# Antibody edits against a Microbacterium WYL domain-containing protein

Target, a WYL domain-containing protein from Microbacterium: MSGMSENDVHPRHSGARCAYAWCTTRHGLTVHPDDETHRSSGSGFTARVRGSDESGAGRESEVEVGILRRPGDVENWLAIELGSVGLALSIGGARELRRVLAEDPQIREALSS

Starting Fv, with VH and VL each numbered sequentially: VH: QVQLQESGPGLVKPSETLSLTCTVSGFSNSDREDHWVRQAPGKGLEWLGVIDDDGGQYYNTPFTSRLTISVDTSKNQFSLKLSSVTAADTAVYYCARSGIFQSLHWGQGTLVTVSS VL: EIVLTQSPDFQSVTPKEKVTITCRASQSAGKSLHWYQQKPDQSPKLLIKHANILKSGIPSRFSGSGSGTDFTLTINSLEAEDAATYYCQQFIEIRWTFGQGTKLEIK

Backbone model:
Amino acid sequence: MSGMSENDVHPRHSGARCAYAWCTTRHGLTVHPDDETHRSSGSGFTARVRGSDESGAGRESEVEVGILRRPGDVENWLAIELGSVGLALSIGGARELRRVLAEDPQIREALSS
Amino acid sequence: QVQLQESGPGLVKPSETLSLTCTVSGFSNSDREDHWVRQAPGKGLEWLGVIDDDGGQYYNTPFTSRLTISVDTSKNQFSLKLSSVTAADTAVYYCARSGIFQSLHWGQGTLVTVSS
Amino acid sequence: EIVLTQSPDFQSVTPKEKVTITCRASQSAGKSLHWYQQKPDQSPKLLIKHANILKSGIPSRFSGSGSGTDFTLTINSLEAEDAATYYCQQFIEIRWTFGQGTKLEIK
Repeated sequence: MSGMSENDVHPRHSGARCAYAWCTTRHGLTVHPDDETHRSSGSGFTARVRGSDESGAGRESEVEVGILRRPGDVENWLAIELGSVGLALSIGGARELRRVLAEDPQIREALSS
Repeated sequence: QVQLQESGPGLVKPSETLSLTCTVSGFSNSDREDHWVRQAPGKGLEWLGVIDDDGGQYYNTPFTSRLTISVDTSKNQFSLKLSSVTAADTAVYYCARSGIFQSLHWGQGTLVTVSS
Repeated sequence: EIVLTQSPDFQSVTPKEKVTITCRASQSAGKSLHWYQQKPDQSPKLLIKHANILKSGIPSRFSGSGSGTDFTLTINSLEAEDAATYYCQQFIEIRWTFGQGTKLEIK
């Protein structure tokens, strides 16, 4: 079971919040709190997914998007899970992706119905 | 598409060991938790235990002396062994895997009957 | 161990009615609580994650609310297909626990 010392501030049983307002991580499972990964609840949708170098209809998959901070990270990451693979962008990179999706005329035209 | 598939004998004799394997396809990522849950006929869901991707193992207290959960990462499988079974262990056994955002994927379940 | 107590155990309901199912935790679970729907001979189906986030593909008539020790699943306009058993589950601890279940039947 957990061996966390009483010196650890742990939101699991006290109602105290993690340092990150978006965090839903189950705290107290590591020896030191700084070894914990922080994660948001995530948001998802279903889509057909394939690698960008593939052809074909792809595979139906649940796509999940959330915020992640691993031990040692100096910044938050936007994580995208695509079934058996995933990727993460730094928050700065994620902001740029948001801008490109919103502003690129060819992408906007392709996404308009 | 089925992503988790339980396999193993449907009938086990009392005092023997119940052994099940869950094969996962399409989901081989870090930060996973691999859980076993069972449901006796007409009863509710009962959590049995978990193995995480760091090898941490946690079992529901009544089962700590009888239950072993293990993983074979090369085959993307995880397994359950429950020793010294009785009729009380008759249930549908589900495997479940959670990903980094705690989305759960459940197997279809397999009925295991403990009977002479 | 965090005990989850659901209410009611059973309810017979008329289509289009609003249904409320509660889940009370013996200790705070924060927002680390899921709601499931289970129909006979099927595995549990996740409806609501993290107390109030509707899973993709679940009809908008389902909603969840609450945090800490008191949680609610609401079905705003019951459909016949919603006849099932509903479970809450906490995951604030690595050792999961489930509520005892709430069976809904259609009149």

The structures and all effects on binding were computed, not measured.

## VH G26H, E33D, F101H and VL I94M

Predicted binding verdict for these four edits: worsened. The design could not be placed reliably on the target. In CDR-H3, VH Phe101 had rested against target Arg39, Gly42, Val65, Gly66 and Ala79, a largely nonpolar patch that may suit polar histidine poorly. VH Gly26 and VL Ile94 had also made contacts, so the blame could not be assigned.

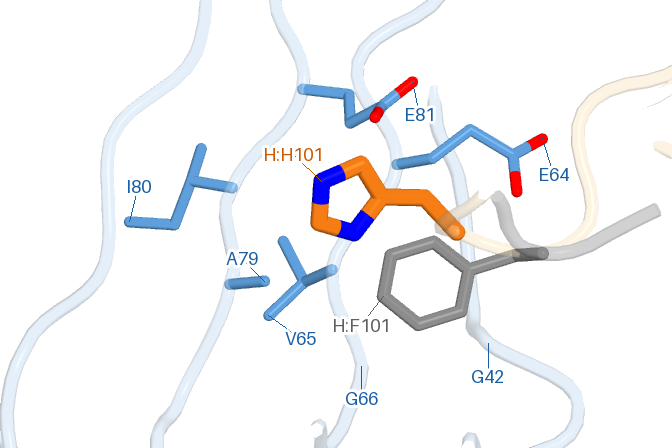
VH F101H laid onto the earlier pose, with the old side chain gray, the new one orange, and target residues including Val65, Gly66 and Ala79 blue. In every panel, a dashed line is a polar contact in that particular model; the text goes by what most predictions agree on, which may be fewer bonds.

## VH F27Q and D31Q

The F27Q/D31Q design was assessed next, and its predicted binding was weaker than the starting design's. In CDR-H1, VH Asp31 had formed a salt bridge with target Arg70, which neutral glutamine cannot reproduce. No dependable pose emerged to separate that loss from the removal of the VH Phe27 ring.

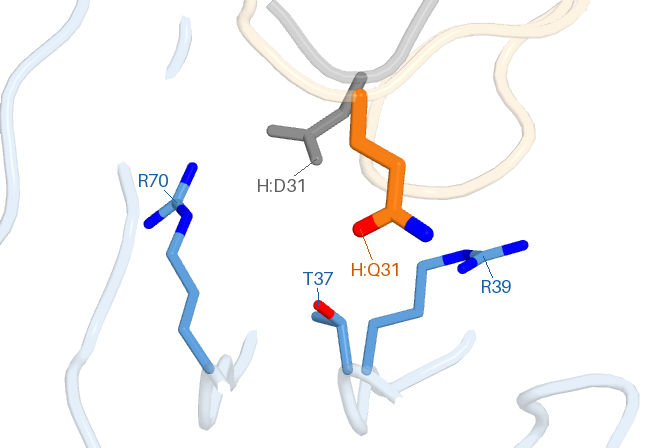
VH D31Q with target Thr37, Arg39 and Arg70.

## VH F27Y and VL S32T, I53M, I94F

This design underperformed the start in modelled binding, and its pose was uncertain. Only VL Ile94, in CDR-L3, had made substantial contact, against target Arg26 and Leu29. Phenylalanine may have been too bulky there.

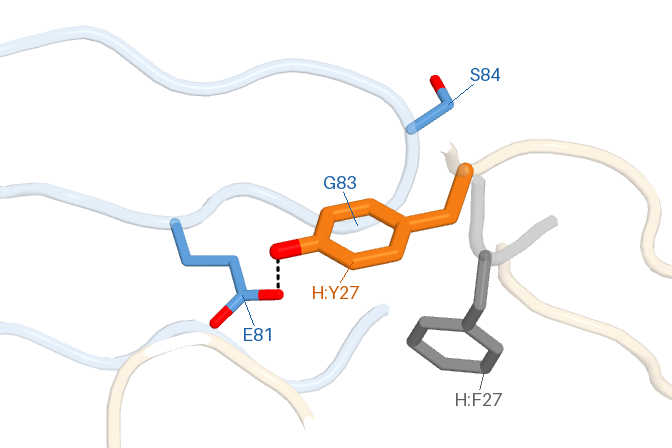
VH F27Y with target Glu81, Gly83 and Ser84.

## VH G26S and VL S56I

The computed verdict on this pair was worse binding. VH Gly26 had shared a backbone hydrogen bond with target Ser84, and VL Ser56 in CDR-L2 had lain against target Phe45. Replacing glycine may have restricted CDR-H1, but there was no reliable structure to check.

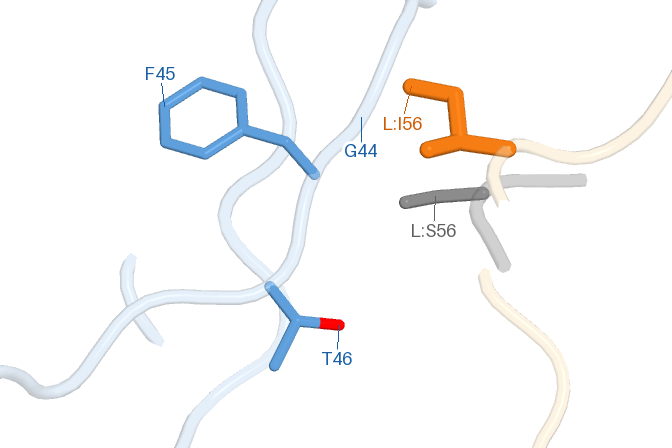
VL S56I with target Gly44, Phe45 and Thr46.

## VH F27Y, F101Y, S103L and VL H50F

With these four edits, predicted binding was weaker than that of the best design so far. The pose was unresolved, but leucine could not have kept the hydrogen bond from the VH Ser103 side chain to target Glu64. The added hydroxyl of VH Tyr101 may also have crowded its site.

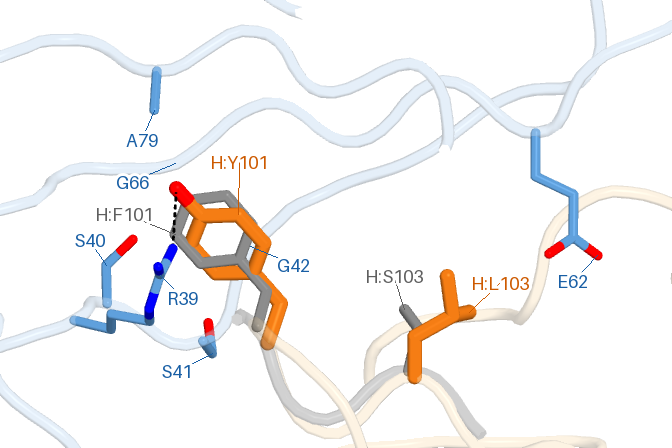
VH F101Y and S103L with target residues including Arg39, Gly42, Glu62 and Ala79.

## VH F27L, S28D and VL S32R, F91Y

This combination fell short of the start in predicted binding and gave no trustworthy pose. The original residues had at most grazed the target, so their contacts did not explain the result.

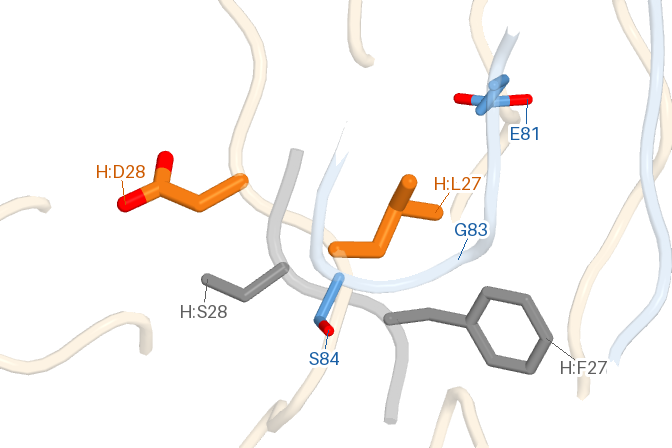
VH F27L and S28D with target Glu81, Gly83 and Ser84.

## VH D31E and VL H50R

Modelled binding verdict for D31E with H50R: worsened. Glutamate kept the charge that had paired VH Asp31 with target Arg70, but lengthened its reach. Arginine put a long cation where the VL His50 ring had met target Thr24 and Ser41. Either could have spoiled the fit, and the new geometry remained uncertain.

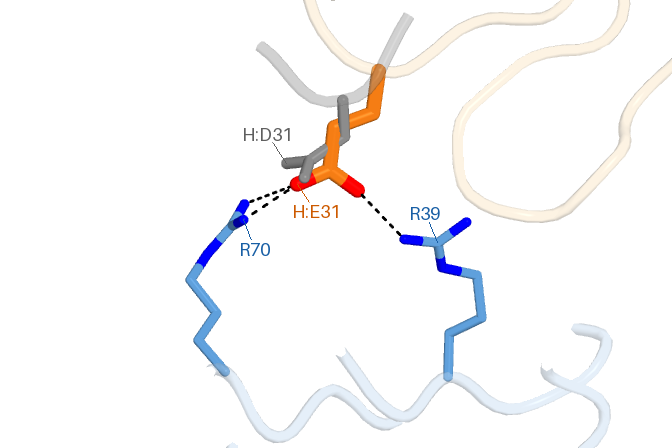
VH D31E with target Arg39 and Arg70.

## VL K49L

K49L was assessed alone, and its predicted binding was weaker than the starting design's. This framework lysine had formed a salt bridge with target Glu64 and hydrogen-bonded to the backbone of target Ser41 and Gly42. Leucine can do neither, which probably explained why the design found no settled pose.

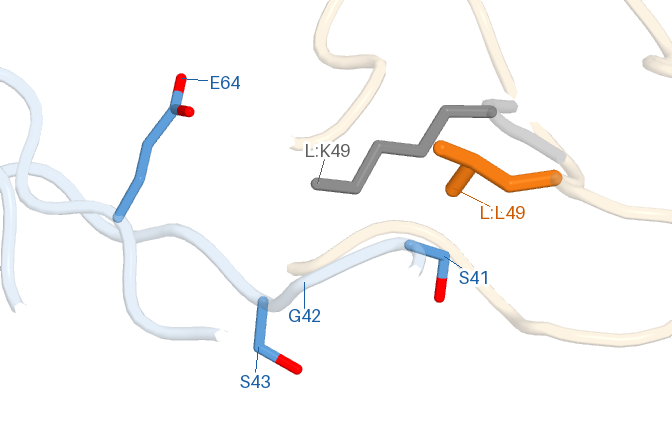
VL K49L with target Ser41, Gly42, Ser43 and Glu64.

## VH Y58N and VL S56T

This design's predicted binding paralleled the start's. VL Thr56 kept the contact with target Phe45, reached Thr46 and hydrogen-bonded to the target backbone at Gly44 and Phe45. VH Asn58 lost the tyrosine's faint contact with target Leu29. The added contacts brought no clear benefit, and neither edit was kept.

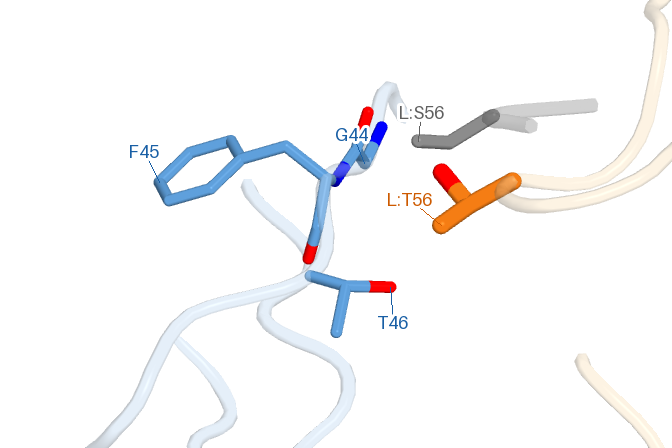
VL S56T with target Gly44, Phe45 and Thr46.

## VH S28G, Y58H, I100L and VL I94A

Predicted binding verdict for these four edits: improved. VH Leu100 kept isoleucine's contacts with target Arg39, Leu68 and Glu81, adding a backbone hydrogen bond to the last. VL Ala94 traded packing against target Arg26 and Leu29 for a backbone hydrogen bond with that leucine. It also met target Val31, as did VH His58, Glu33 and Val50, while VH Gly28 made no steady contact.

Smaller side chains may have let this target loop settle closer, although VH Asp54 now lay near the like-charged target Asp35. No edit was isolated, and all four were carried forward.

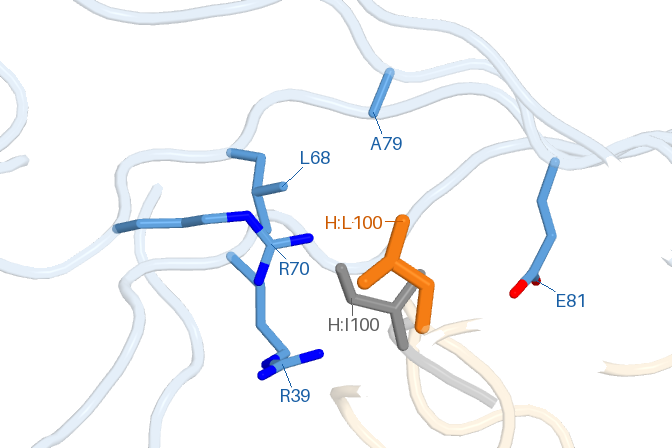
VH I100L with target Arg39, Leu68, Arg70, Ala79 and Glu81.

## VH D52Y

D52Y was assessed alone, and its predicted binding was stronger than that of the best design so far. In CDR-H2, VH Asp52 had touched target Val31, whereas tyrosine lay against target Leu29 and Thr30. VH Asp54 left the vicinity of target Asp35 and hydrogen-bonded to target Thr30, and VH Asp31 gained a hydrogen bond to target Thr37.

Aromatic packing and reduced repulsion plausibly outweighed the contacts that VH Glu33 and Val50 lost with target Val31. The edit was kept.

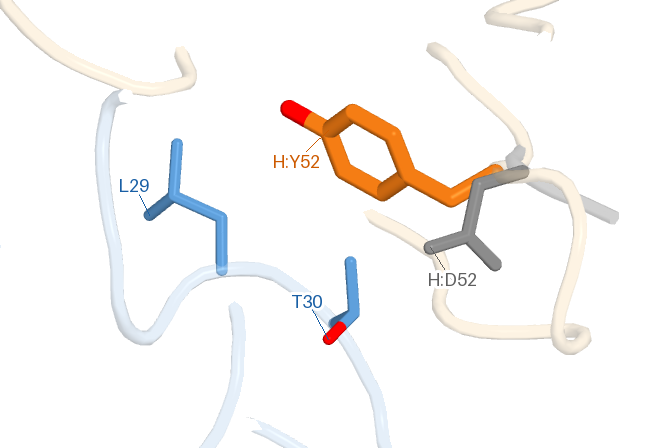
VH D52Y with target Leu29 and Thr30, the old binder laid onto the new pose.

## VH F27G and G99A

The F27G/G99A design underperformed the best design so far in computed binding. Both positions only brushed the target, before and after. Nearby, VH Gly26 lost its backbone bond to target Ser84 and VH Leu100 lost contact with target Leu68. New contacts from VH Glu33 and Phe101 did not compensate, suggesting that the edits had unfavorably reshaped the loops.

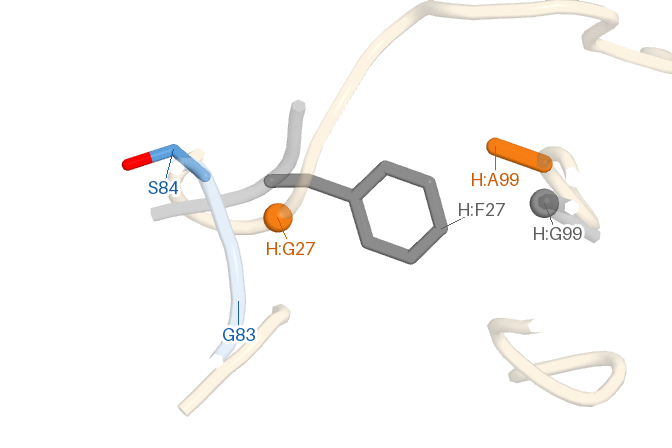
VH F27G and G99A with target Gly83 and Ser84.

## VH G28L and F101H

The predicted verdict on G28L with F101H was far worse binding, with no credible pose. By this stage VH Gly28 had formed a backbone hydrogen bond with target Gly83, and VH Phe101 covered a broad patch including target Val65, Gly66 and Ala79. A more polar ring, a less flexible CDR-H1, or both could have caused the large drop.

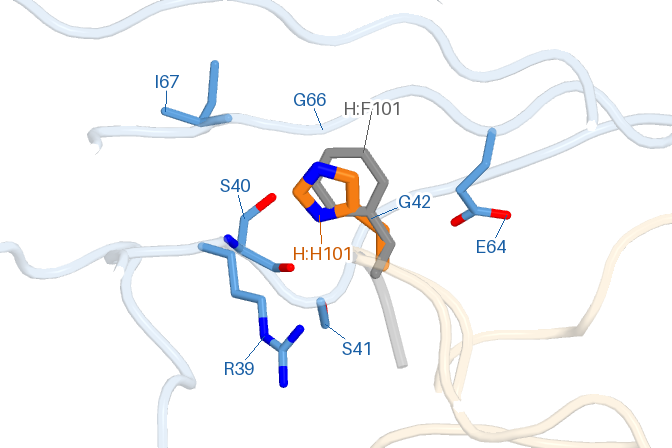
VH F101H with target residues including Arg39, Gly42, Glu64 and Gly66.

## VH G28S and VL H50F, K55N, S56G

For this design, modelled binding was on par with that of the best design so far. VL Phe50 preserved histidine's packing against target Thr24 and Ser41. The salt bridge from VL Lys55 to target Glu62 disappeared, as did the bond from VH Gly28 to target Gly83, and VL Gly56 only skimmed the surface. Those contacts seemed dispensable, unless the new ring offset their loss. The edits were dropped.

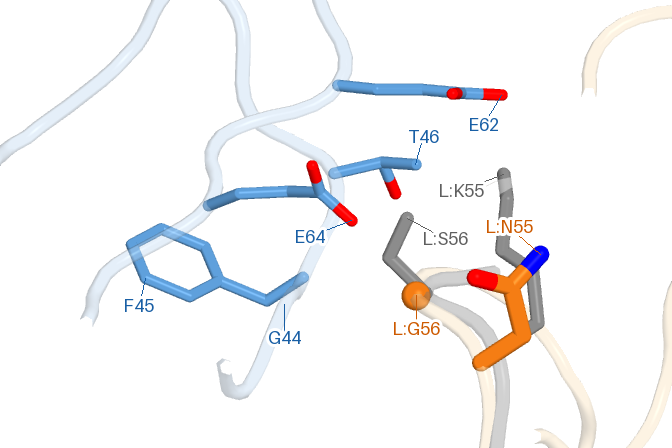
VL S56G and K55N with target Gly44, Phe45, Thr46, Glu62 and Glu64.

## VL I92Y

The I92Y design roughly matched the best design so far in predicted binding. This CDR-L3 tyrosine retained isoleucine's packing and backbone hydrogen bond with target Arg26, and also reached target His13. The extra contact apparently added little, and isoleucine stayed.

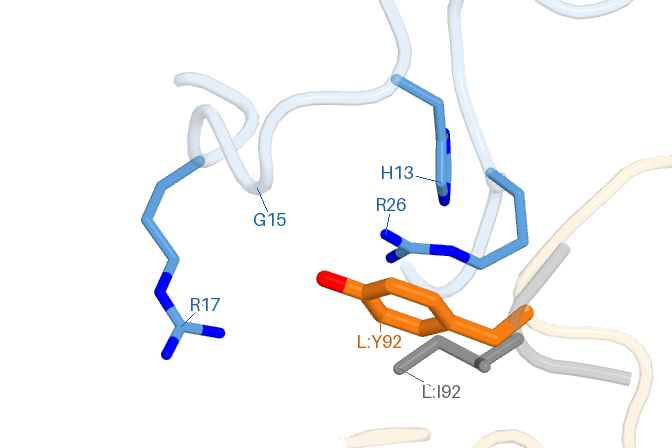
VL I92Y with target His13, Gly15, Arg17 and Arg26.

## VL S32Y and A94V

Computed binding verdict for S32Y with A94V: improved. In CDR-L1, VL Ser32 had scarcely reached target Arg26. Tyrosine lay against target Thr24 and Arg26 and hydrogen-bonded to that threonine's backbone, while VL Val94 kept alanine's contact with target Leu29. VH Asp54 lost its hydrogen bond to target Thr30, and VL Ile92 its packing against target Arg26. The tyrosine offered a plausible explanation but was not tested alone. Both edits were kept.

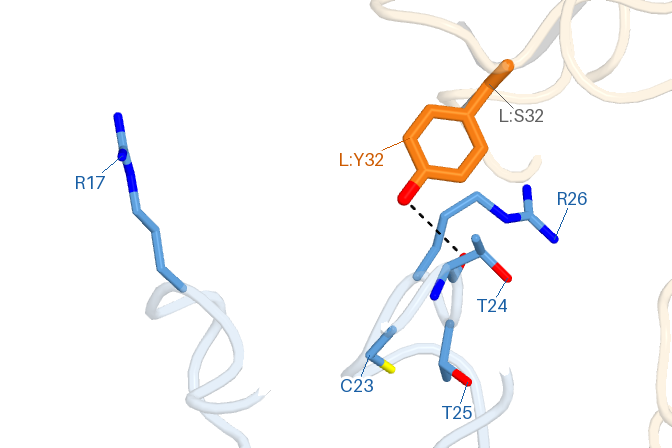
VL S32Y with target Arg17, Cys23, Thr24, Thr25 and Arg26.

## VH S28G, D52Y, Y58H, I100L and VL S32Y, I94V together

The best design overall carried these six edits: VH: QVQLQESGPGLVKPSETLSLTCTVSGFGNSDREDHWVRQAPGKGLEWLGVIYDDGGQHYNTPFTSRLTISVDTSKNQFSLKLSSVTAADTAVYYCARSGLFQSLHWGQGTLVTVSS VL: EIVLTQSPDFQSVTPKEKVTITCRASQSAGKYLHWYQQKPDQSPKLLIKHANILKSGIPSRFSGSGSGTDFTLTINSLEAEDAATYYCQQFIEVRWTFGQGTKLEIK

Its predicted binding was far better than the start's, and its interface was modelled with confidence.

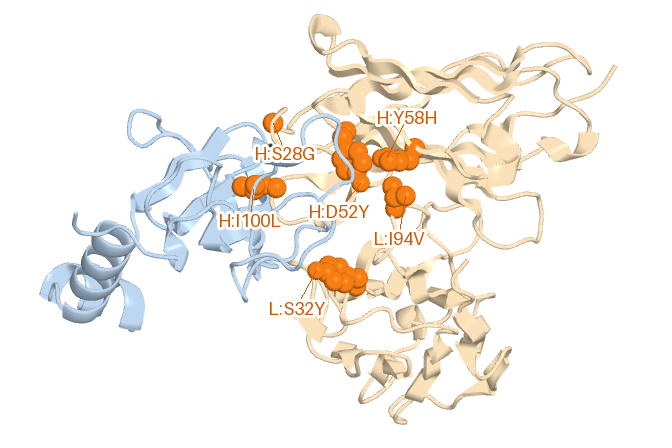
The whole final complex, with the target pale blue, the binder pale orange and side chains that differ from the start as orange spheres.

## What the predictions favored

Against the target's strands, the predictions favored a hydrophobic CDR-H3, with VH Leu100 against target Leu68 and Glu81, and VH Phe101 over target Val65, Gly66 and Ala79. Polar partners surrounded it. VH Asp31 paired with target Arg39 and Arg70, while VL Lys49 and VH Ser103 held target Glu64. Among these, only the lysine's value was shown by a single edit.

The favored edits clustered along the target loop from Thr24 to His32. Tyrosine at VH 52 had the clearest support. Tyrosine at VL 32, histidine at VH 58 and a compact alanine or valine at VL 94 were favored in combinations. VH Glu33 supplied a countercharge to target Arg26.

The predictions argued against a nonpolar replacement for VL Lys49. Less certainly, because the edits came in groups, they disfavored replacing VH Gly26, Phe27, Asp31 or Phe101, and putting methionine or phenylalanine at VL 94. VL positions 55, 56 and 92 tolerated some changes, but extra contacts at 56 and 92 brought no clear predicted gain.